A tyrosine on a beta strand lies at the heart of this binding site, with a methionine and a threonine on the neighbouring strand and an arginine and a leucine on a short helix nearby. The target is a DUF3060 domain-containing protein from Mycobacterium, and the binder is a helical minibinder of 64 residues. Nothing here is measured in a laboratory: the structures are computed, and so is every outcome.

Target sequence: MHWRTVAGSLATCVVTIAVTPAAPSPAAHAKNGDTHVIGEGIQQTLDCNDATLVVNGTRNYVNALGNCWAVTVMGSGNTIIADSVTHDITVYGYDETVFFHNGAPVLWDRGRELGMVNRLQQVPA

Starting design: QYLSDEEREKVYNEYKAKIKKLGDTKMAKIALIIIDDFYKDPEKFNKGFRENQEILYQAAKKEA

A model of the two together, with the target as the first chain:
């Protein structure tokens, strides 16, 4: 009898474990270090400090050190280089570039739905 | 900079209406997607909620 492969139906275990381990409870969202880069042509190096980096504007360049829980980019022509991203990289707008060295974030290109072109990818450190 | 749920809803409704008045351009469409995403996830997008909506509105208005 060979039901042992059926008992290895890891999908059930994976599904239960997949309950958003990266989703913080309201109490766990006590990190007040979320960083907003808002403007045009800003060049900045910052530490994400396990929080969300939000970039909104035009032709900004951000070197995000440490770990970002998430990276969210709006506007156009922005470039973000992140050391590590844990949860997600979400890009709206067009001509955005987000490179990250480490992590396994969900990559969401919401500009693509409107025919906008963005570049989200992991690159060597 | 953090808003209550009530304040978030007022800001959301304010800017949704303002952006809709700009017409049906790509920039207005993407701005509406963004404000809906931001509104639905207060654990991720509460700090600076109003400031980000204002920037989105001004960007869409510039294109209108």

The binder's second helix lies across target Tyr92, Met74 and Leu114. The following loop reaches target Trp69, Asp88 and His36, and the third helix meets target Ile38 and Asn56. Each step mutates the best design so far and is compared with it. Mutations always name binder residues.

Step 1 is Lys47Arg. This loop lysine hydrogen-bonds to the backbone of target Asp34 and, through its own backbone, to target His36. Predicted affinity holds steady, so the starting design stays. The arginine only grazes target Asn32 and His36, suggesting that those hydrogen bonds are dispensable here.

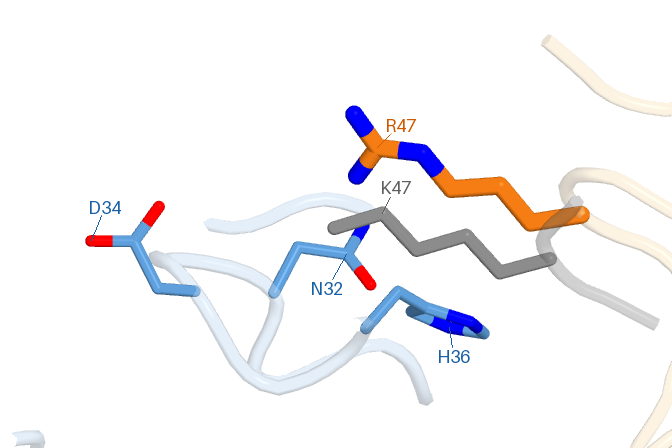
Lys47Arg beside target Asn32, Asp34 and His36, with the old side chain gray, the new one orange and target residues blue. Here and below, any dashes link polar atoms that lie close in one sampled model; some don't hold up in repeat predictions, and the text doesn't count them.

Step 2 pairs Asp37Tyr with Leu56Phe. The aspartate hydrogen-bonds to target Tyr92 and forms a salt bridge with target Arg110, while the leucine rests on target Met74. The variant is expected to bind more weakly. Its placement on the target is uncertain. Losing the salt bridge is a plausible cause, but either new ring could also crowd the interface.

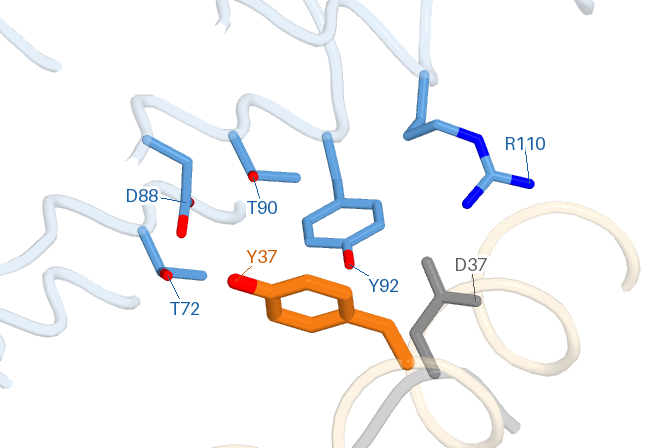
Asp37Tyr overlaid on the earlier pose, with target Tyr92 and Arg110.

Step 3, Phe38Asn, replaces a ring that lies against target Thr72 and Met74. Modelled binding deteriorates. No reliable pose emerges, probably because a short polar amide covers this largely nonpolar patch poorly.

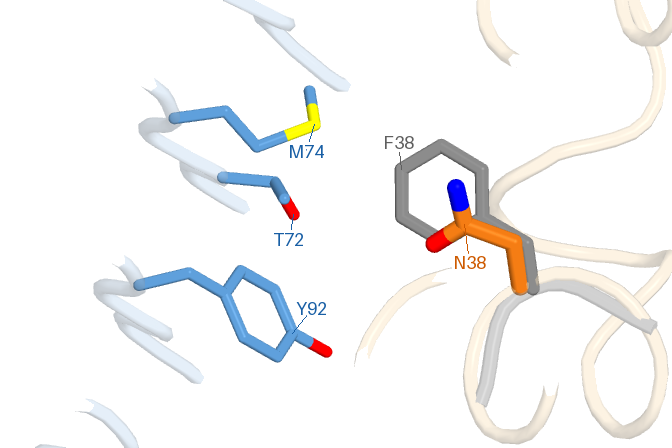
Phe38Asn overlaid on the earlier pose, with target Thr72, Met74 and Tyr92.

Step 4 combines Ile30Phe and Phe45Asn. The isoleucine sits against target Tyr92 and Leu114, and the phenylalanine against target Thr72. Predicted affinity goes down. The model cannot place this binder with confidence. Extra bulk at 30 or lost ring contact at 45 could be responsible.

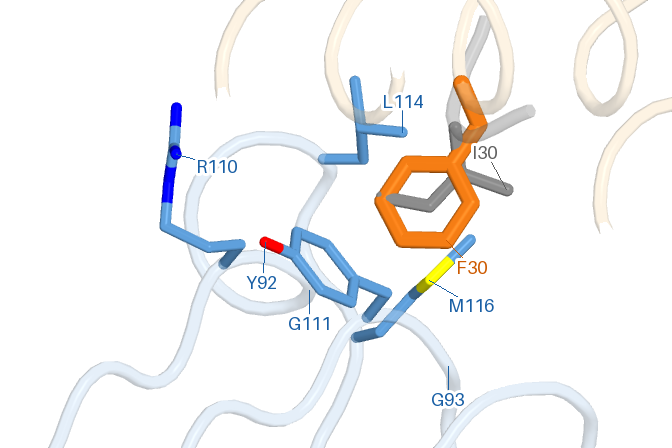
Ile30Phe among target Tyr92, Arg110, Leu114 and Met116.

Step 5 makes Ile33Ser and Asn52Tyr. Ile33 leans on target Tyr92, while Asn52 brushes target His36, Ile38, Val54, Asn56 and Met74. The variant is predicted to bind more weakly than the best design so far. With no dependable pose, we can only infer that serine covers too little or that tyrosine needs too much room.

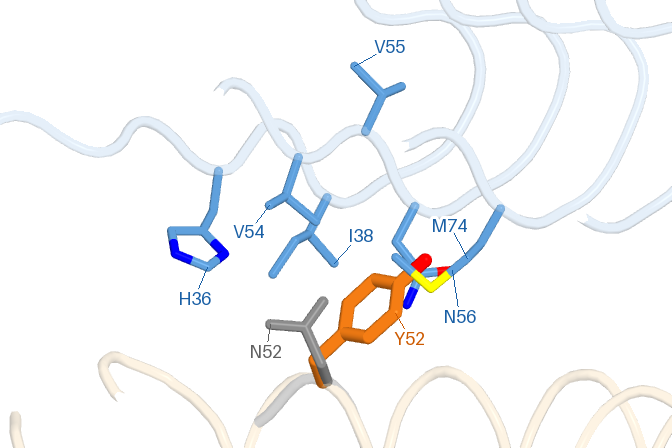
Asn52Tyr overlaid on the earlier pose, with target His36, Ile38, Asn56 and Met74.

Step 6 joins Ile30Lys, at the contact with target Tyr92 and Leu114, to Glu43Asp, at a loop position with no lasting target contact. Computed binding worsens. The pose is again uncertain. A positive charge in a nonpolar spot near target Arg110 is the likelier culprit, though neither mutation is tried alone.

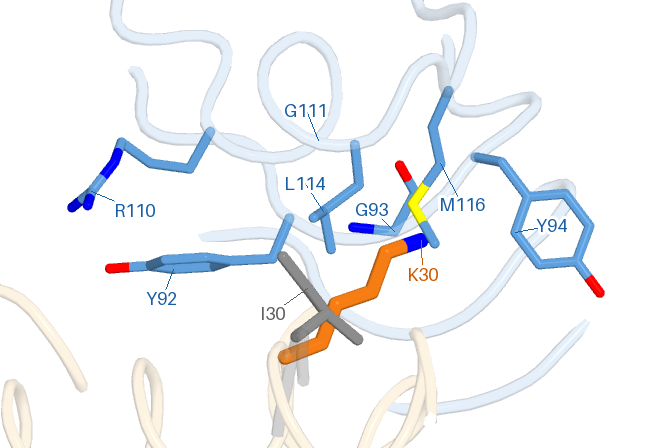
Ile30Lys overlaid on the earlier pose, with target Tyr92, Arg110 and Leu114.

Step 7 brings Tyr2Asn and Phe45His. Tyr2 makes no regular contact with the target, whereas Phe45 touches target Thr72. Predicted affinity is essentially unchanged. Neither new residue keeps a stable contact, so the phenylalanine's packing appears to contribute little.

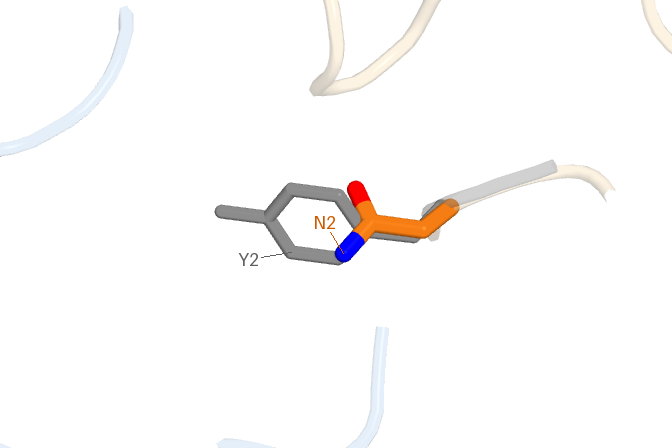
Tyr2Asn with the old binder overlaid on the new pose, and no target residue close enough to draw.

Step 8 is Tyr2Leu, alone at that same noncontacting position. The variant should bind on par with the best design so far, according to the prediction. The leucine also stays free of the target. Binder Ile30 picks up target Met116 and the backbone of binder Asn52 bonds to target Asn56, a reminder that added contacts need not bring a benefit.

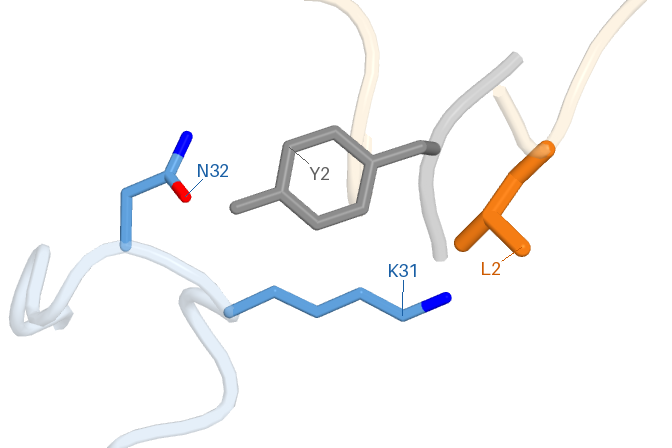
Tyr2Leu near target Lys31 and Asn32.

Step 9 couples Tyr2His, away from the interface, with Phe38Met, over target Thr72 and Met74. Modelled binding remains comparable. The methionine only skims target Met74, while binder Lys26 and Ile30 reach target Met116 and binder Lys44 bonds to target Thr72. Set beside step 3, this suggests that position 38 needs nonpolar bulk more than it needs a ring.

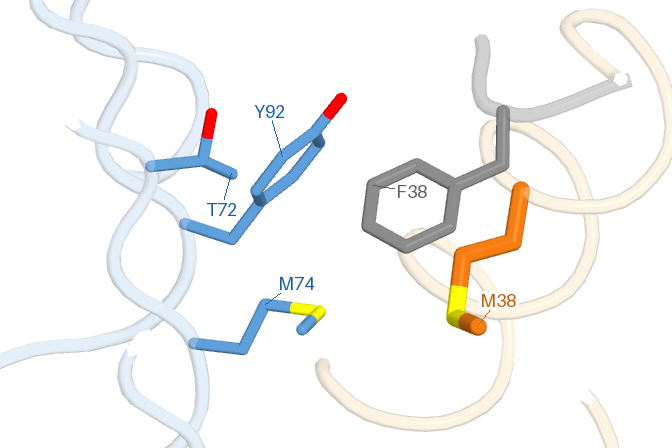
Phe38Met with target Thr72, Met74 and Tyr92.

Step 10 makes Tyr2Met, again outside the interface, and Ile30Ala, against target Tyr92 and Leu114. Predicted affinity falls. No trustworthy pose is found. Since position 2 tolerates other replacements, suspicion rests on the gap alanine would leave. So far, nothing has displaced the starting design.

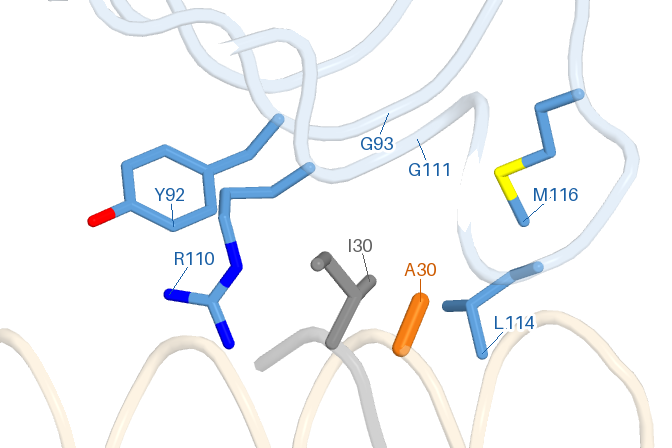
Ile30Ala among target Tyr92, Arg110, Leu114 and Met116.

Step 11 is Ile34Thr, where the isoleucine contacts target Met74 and Tyr92. The variant is expected to bind much more strongly, and it becomes the best design so far. Threonine keeps the same partners, while binder Lys26 and Ile30 gain target Met116 and binder Ile33 gains target Arg110. The smaller side chain, still branched at its beta carbon, may let the helix settle more snugly. The contacts alone do not explain so large a gain.

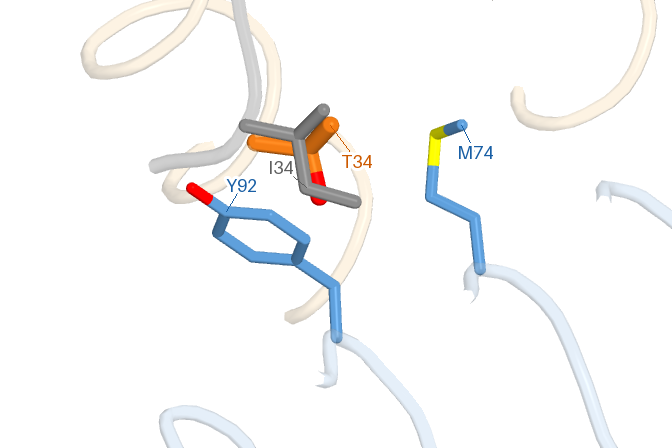
Ile34Thr against target Met74 and Tyr92.

Step 12, Gln53Met, alters a third-helix residue with no persistent target contact. Computed binding deteriorates sharply. The methionine does not engage the target either, but the second helix shifts. Binder Lys26, Met27 and Ile30 lose target Tyr94, Gly75 and Gly93 respectively, while binder Lys29 gains target Leu114 and Ile30 gains target Arg110. The effect seems indirect, and its cause is unclear.

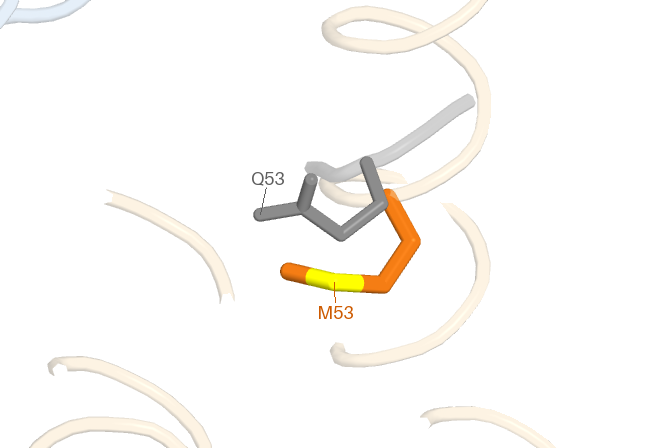
Gln53Met, with no target residue close enough to draw.

Step 13 combines Ile33Glu and Lys44Gln. Ile33 lies along target Arg110, and Lys44 rests on target Trp69 while forming a salt bridge with target Asp88. Predicted affinity drops steeply. The binder has no well-defined placement. Glutamine cannot supply the ion pair, and glutamate puts a charge into a packing position, so either may be at fault.

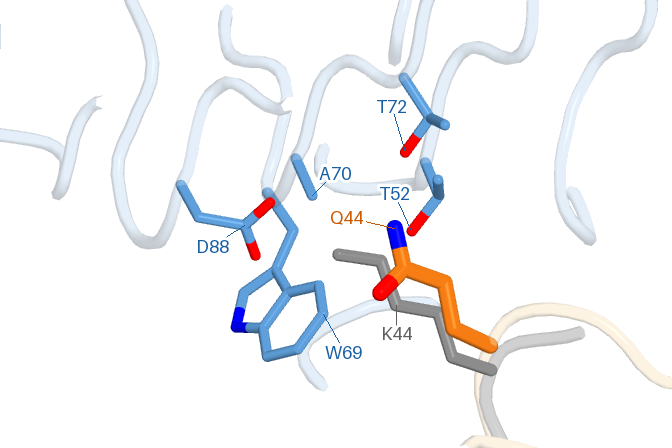
Lys44Gln overlaid on the earlier pose, with target Trp69, Thr72 and Asp88.

Step 14 makes Lys47Tyr and Asn52Ile. In this design Lys47 only brushes target Asp34 and His36, while Asn52 hydrogen-bonds to target His36 and Asn56 and touches target Met74. The variant is expected to bind far more weakly. Tyrosine reaches target Val54, isoleucine retains only target Met74, and binder Lys62 pairs with target Glu40. The lost hydrogen bonds may matter, but the two mutations share the result.

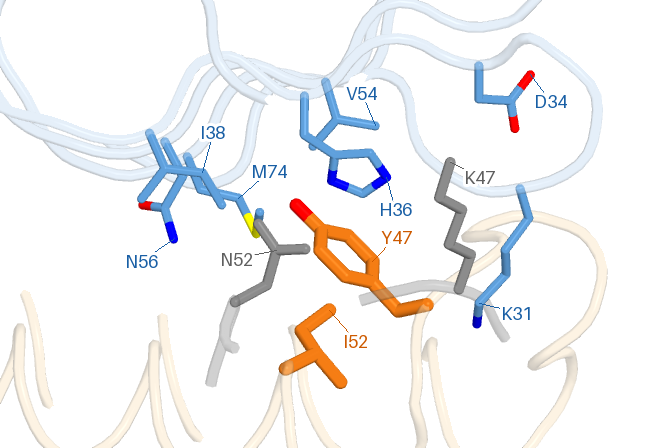
Asn52Ile and Lys47Tyr with target Asp34, His36, Val54, Asn56 and Met74.

Step 15 is Lys44Val, at the contact with target Trp69 and Asp88. Modelled binding becomes much worse. Valine merely grazes target Arg4, and binder Phe38 and Asn52 lose their packing on target Thr72 and Met74 respectively. Together with step 13, this suggests that lysine anchors the loop, its carbon chain on the tryptophan and its charge at the aspartate.

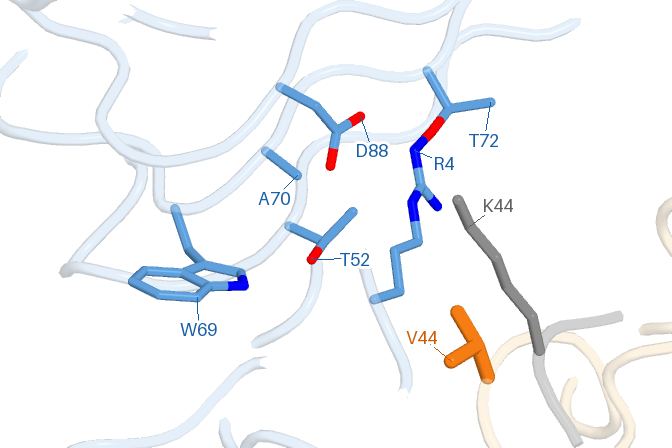
Lys44Val with target Arg4, Trp69 and Asp88.

Step 16 takes Lys47Tyr alone, replacing the light contact with target Asp34 and His36. Predicted affinity goes down markedly. The ring scarcely meets target His36, binder Asn52 loses its hydrogen bonds to target Asn56, and binder Lys26 leaves target Tyr94. A rigid, uncharged ring may unsettle this loop. It could account for step 14 by itself, leaving the effect of Asn52Ile unknown.

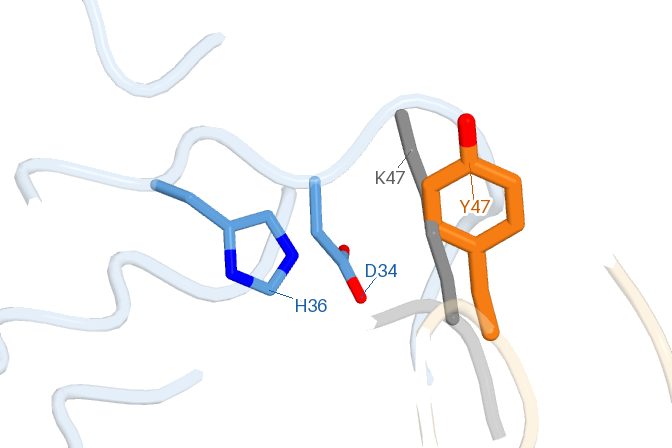
Lys47Tyr beside target Asp34 and His36.

Step 17 pairs Phe45Tyr, at the ring touching target Thr72, with Gln53Met, off the interface. The variant is predicted to bind more strongly, and both mutations are carried forward. Tyrosine keeps the packing and adds a hydrogen bond to target Thr72, while binder Lys26 bonds to the backbone of target Leu114 and gives up target Tyr94 and Met116. Only Phe45Tyr separates this variant from step 12, so it earns the credit in this setting, probably through its hydroxyl.

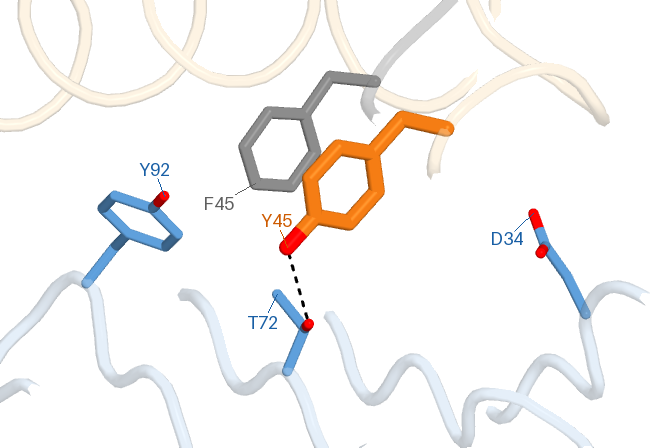
Phe45Tyr with target Asp34, Thr72 and Tyr92.

Step 18 makes Arg50Lys and Leu56Asn. The arginine has no sustained target contact, and the leucine lies on target Met74. Computed binding improves, and this becomes the best design so far. The new asparagine hydrogen-bonds to the target's own Asn56, and binder Asn52 packs against target Met74. Pairing two amides plausibly suits this polar edge, although a contribution from Lys50 cannot be excluded.

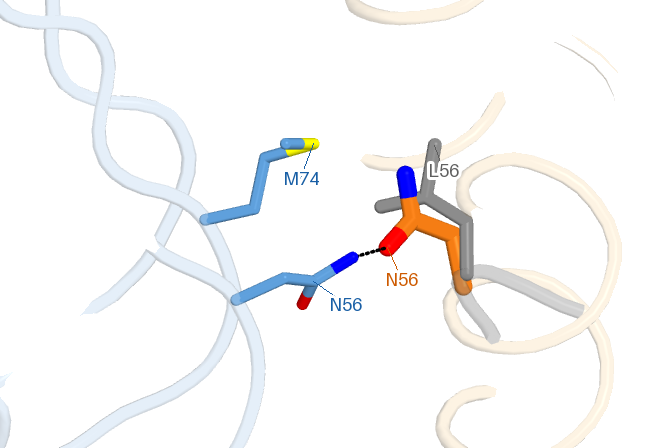
Leu56Asn with target Asn56 and Met74.

Step 19 combines Lys47Arg and Asn56Asp. Lys47 now bonds to the backbone of target Asp34 and rests on target His36, while binder Asn56 bonds to target Asn56. Predicted affinity stays level, so neither mutation is kept. Arginine adds a salt bridge with target Asp34, and aspartate preserves the hydrogen bond and touches target Met74. These similar side chains appear to do much the same jobs.

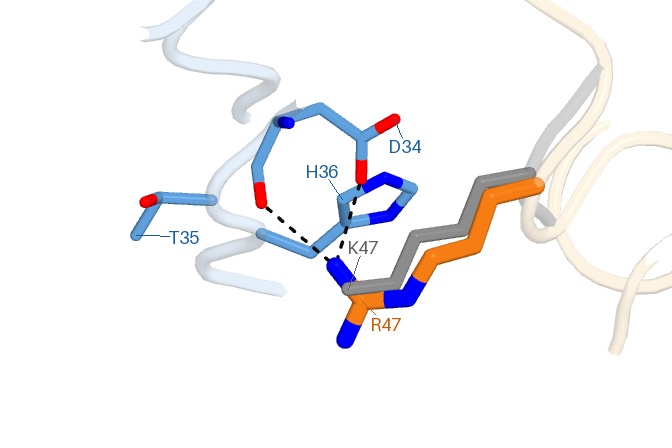
Lys47Arg with target Asp34, Thr35 and His36.

The best design overall comes from step 18 and carries Ile34Thr, Phe45Tyr, Arg50Lys, Gln53Met and Leu56Asn. Its interface is modelled with confidence, and it is predicted to bind much more strongly than the starting design.

Final design: QYLSDEEREKVYNEYKAKIKKLGDTKMAKIALITIDDFYKDPEKYNKGFKENMEINYQAAKKEA

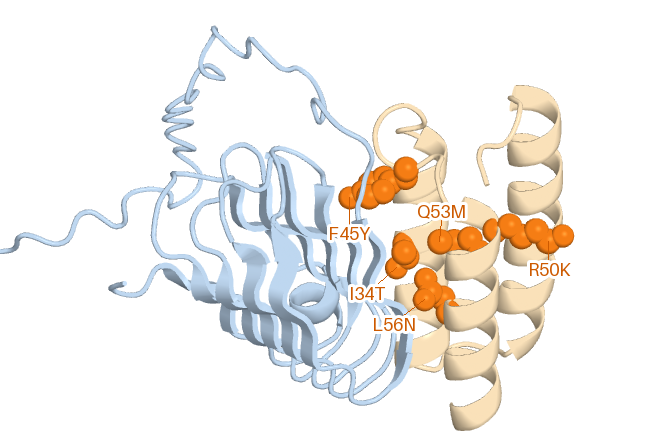
The final complex, with the target pale blue, the binder pale orange and the side chains that differ from the start as orange spheres.

The predictions favor a closely fitted helix over target Tyr92, Met74 and Leu114. On the binder, that means threonine at 34, a sizeable nonpolar residue at 38, isoleucines at 30 and 33, and an aspartate at 37 facing target Tyr92 and Arg110. The evidence for 30, 33 and 37 comes only from paired mutations.

Around this core, they favor specific polar partners: lysine at 44 for target Trp69 and Asp88, tyrosine at 45 for target Thr72, and lysine or arginine at 47 near target Asp34. More tentatively, asparagine at 52 and asparagine or aspartate at 56 suit target Asn56. Binder position 2 is permissive, though position 53 shows that a residue outside the interface can still matter. The changes to avoid, on these predictions, are a small polar residue at 38, loss of the lysine at 44, tyrosine at 47 and, probably, any large change of size or charge at 30.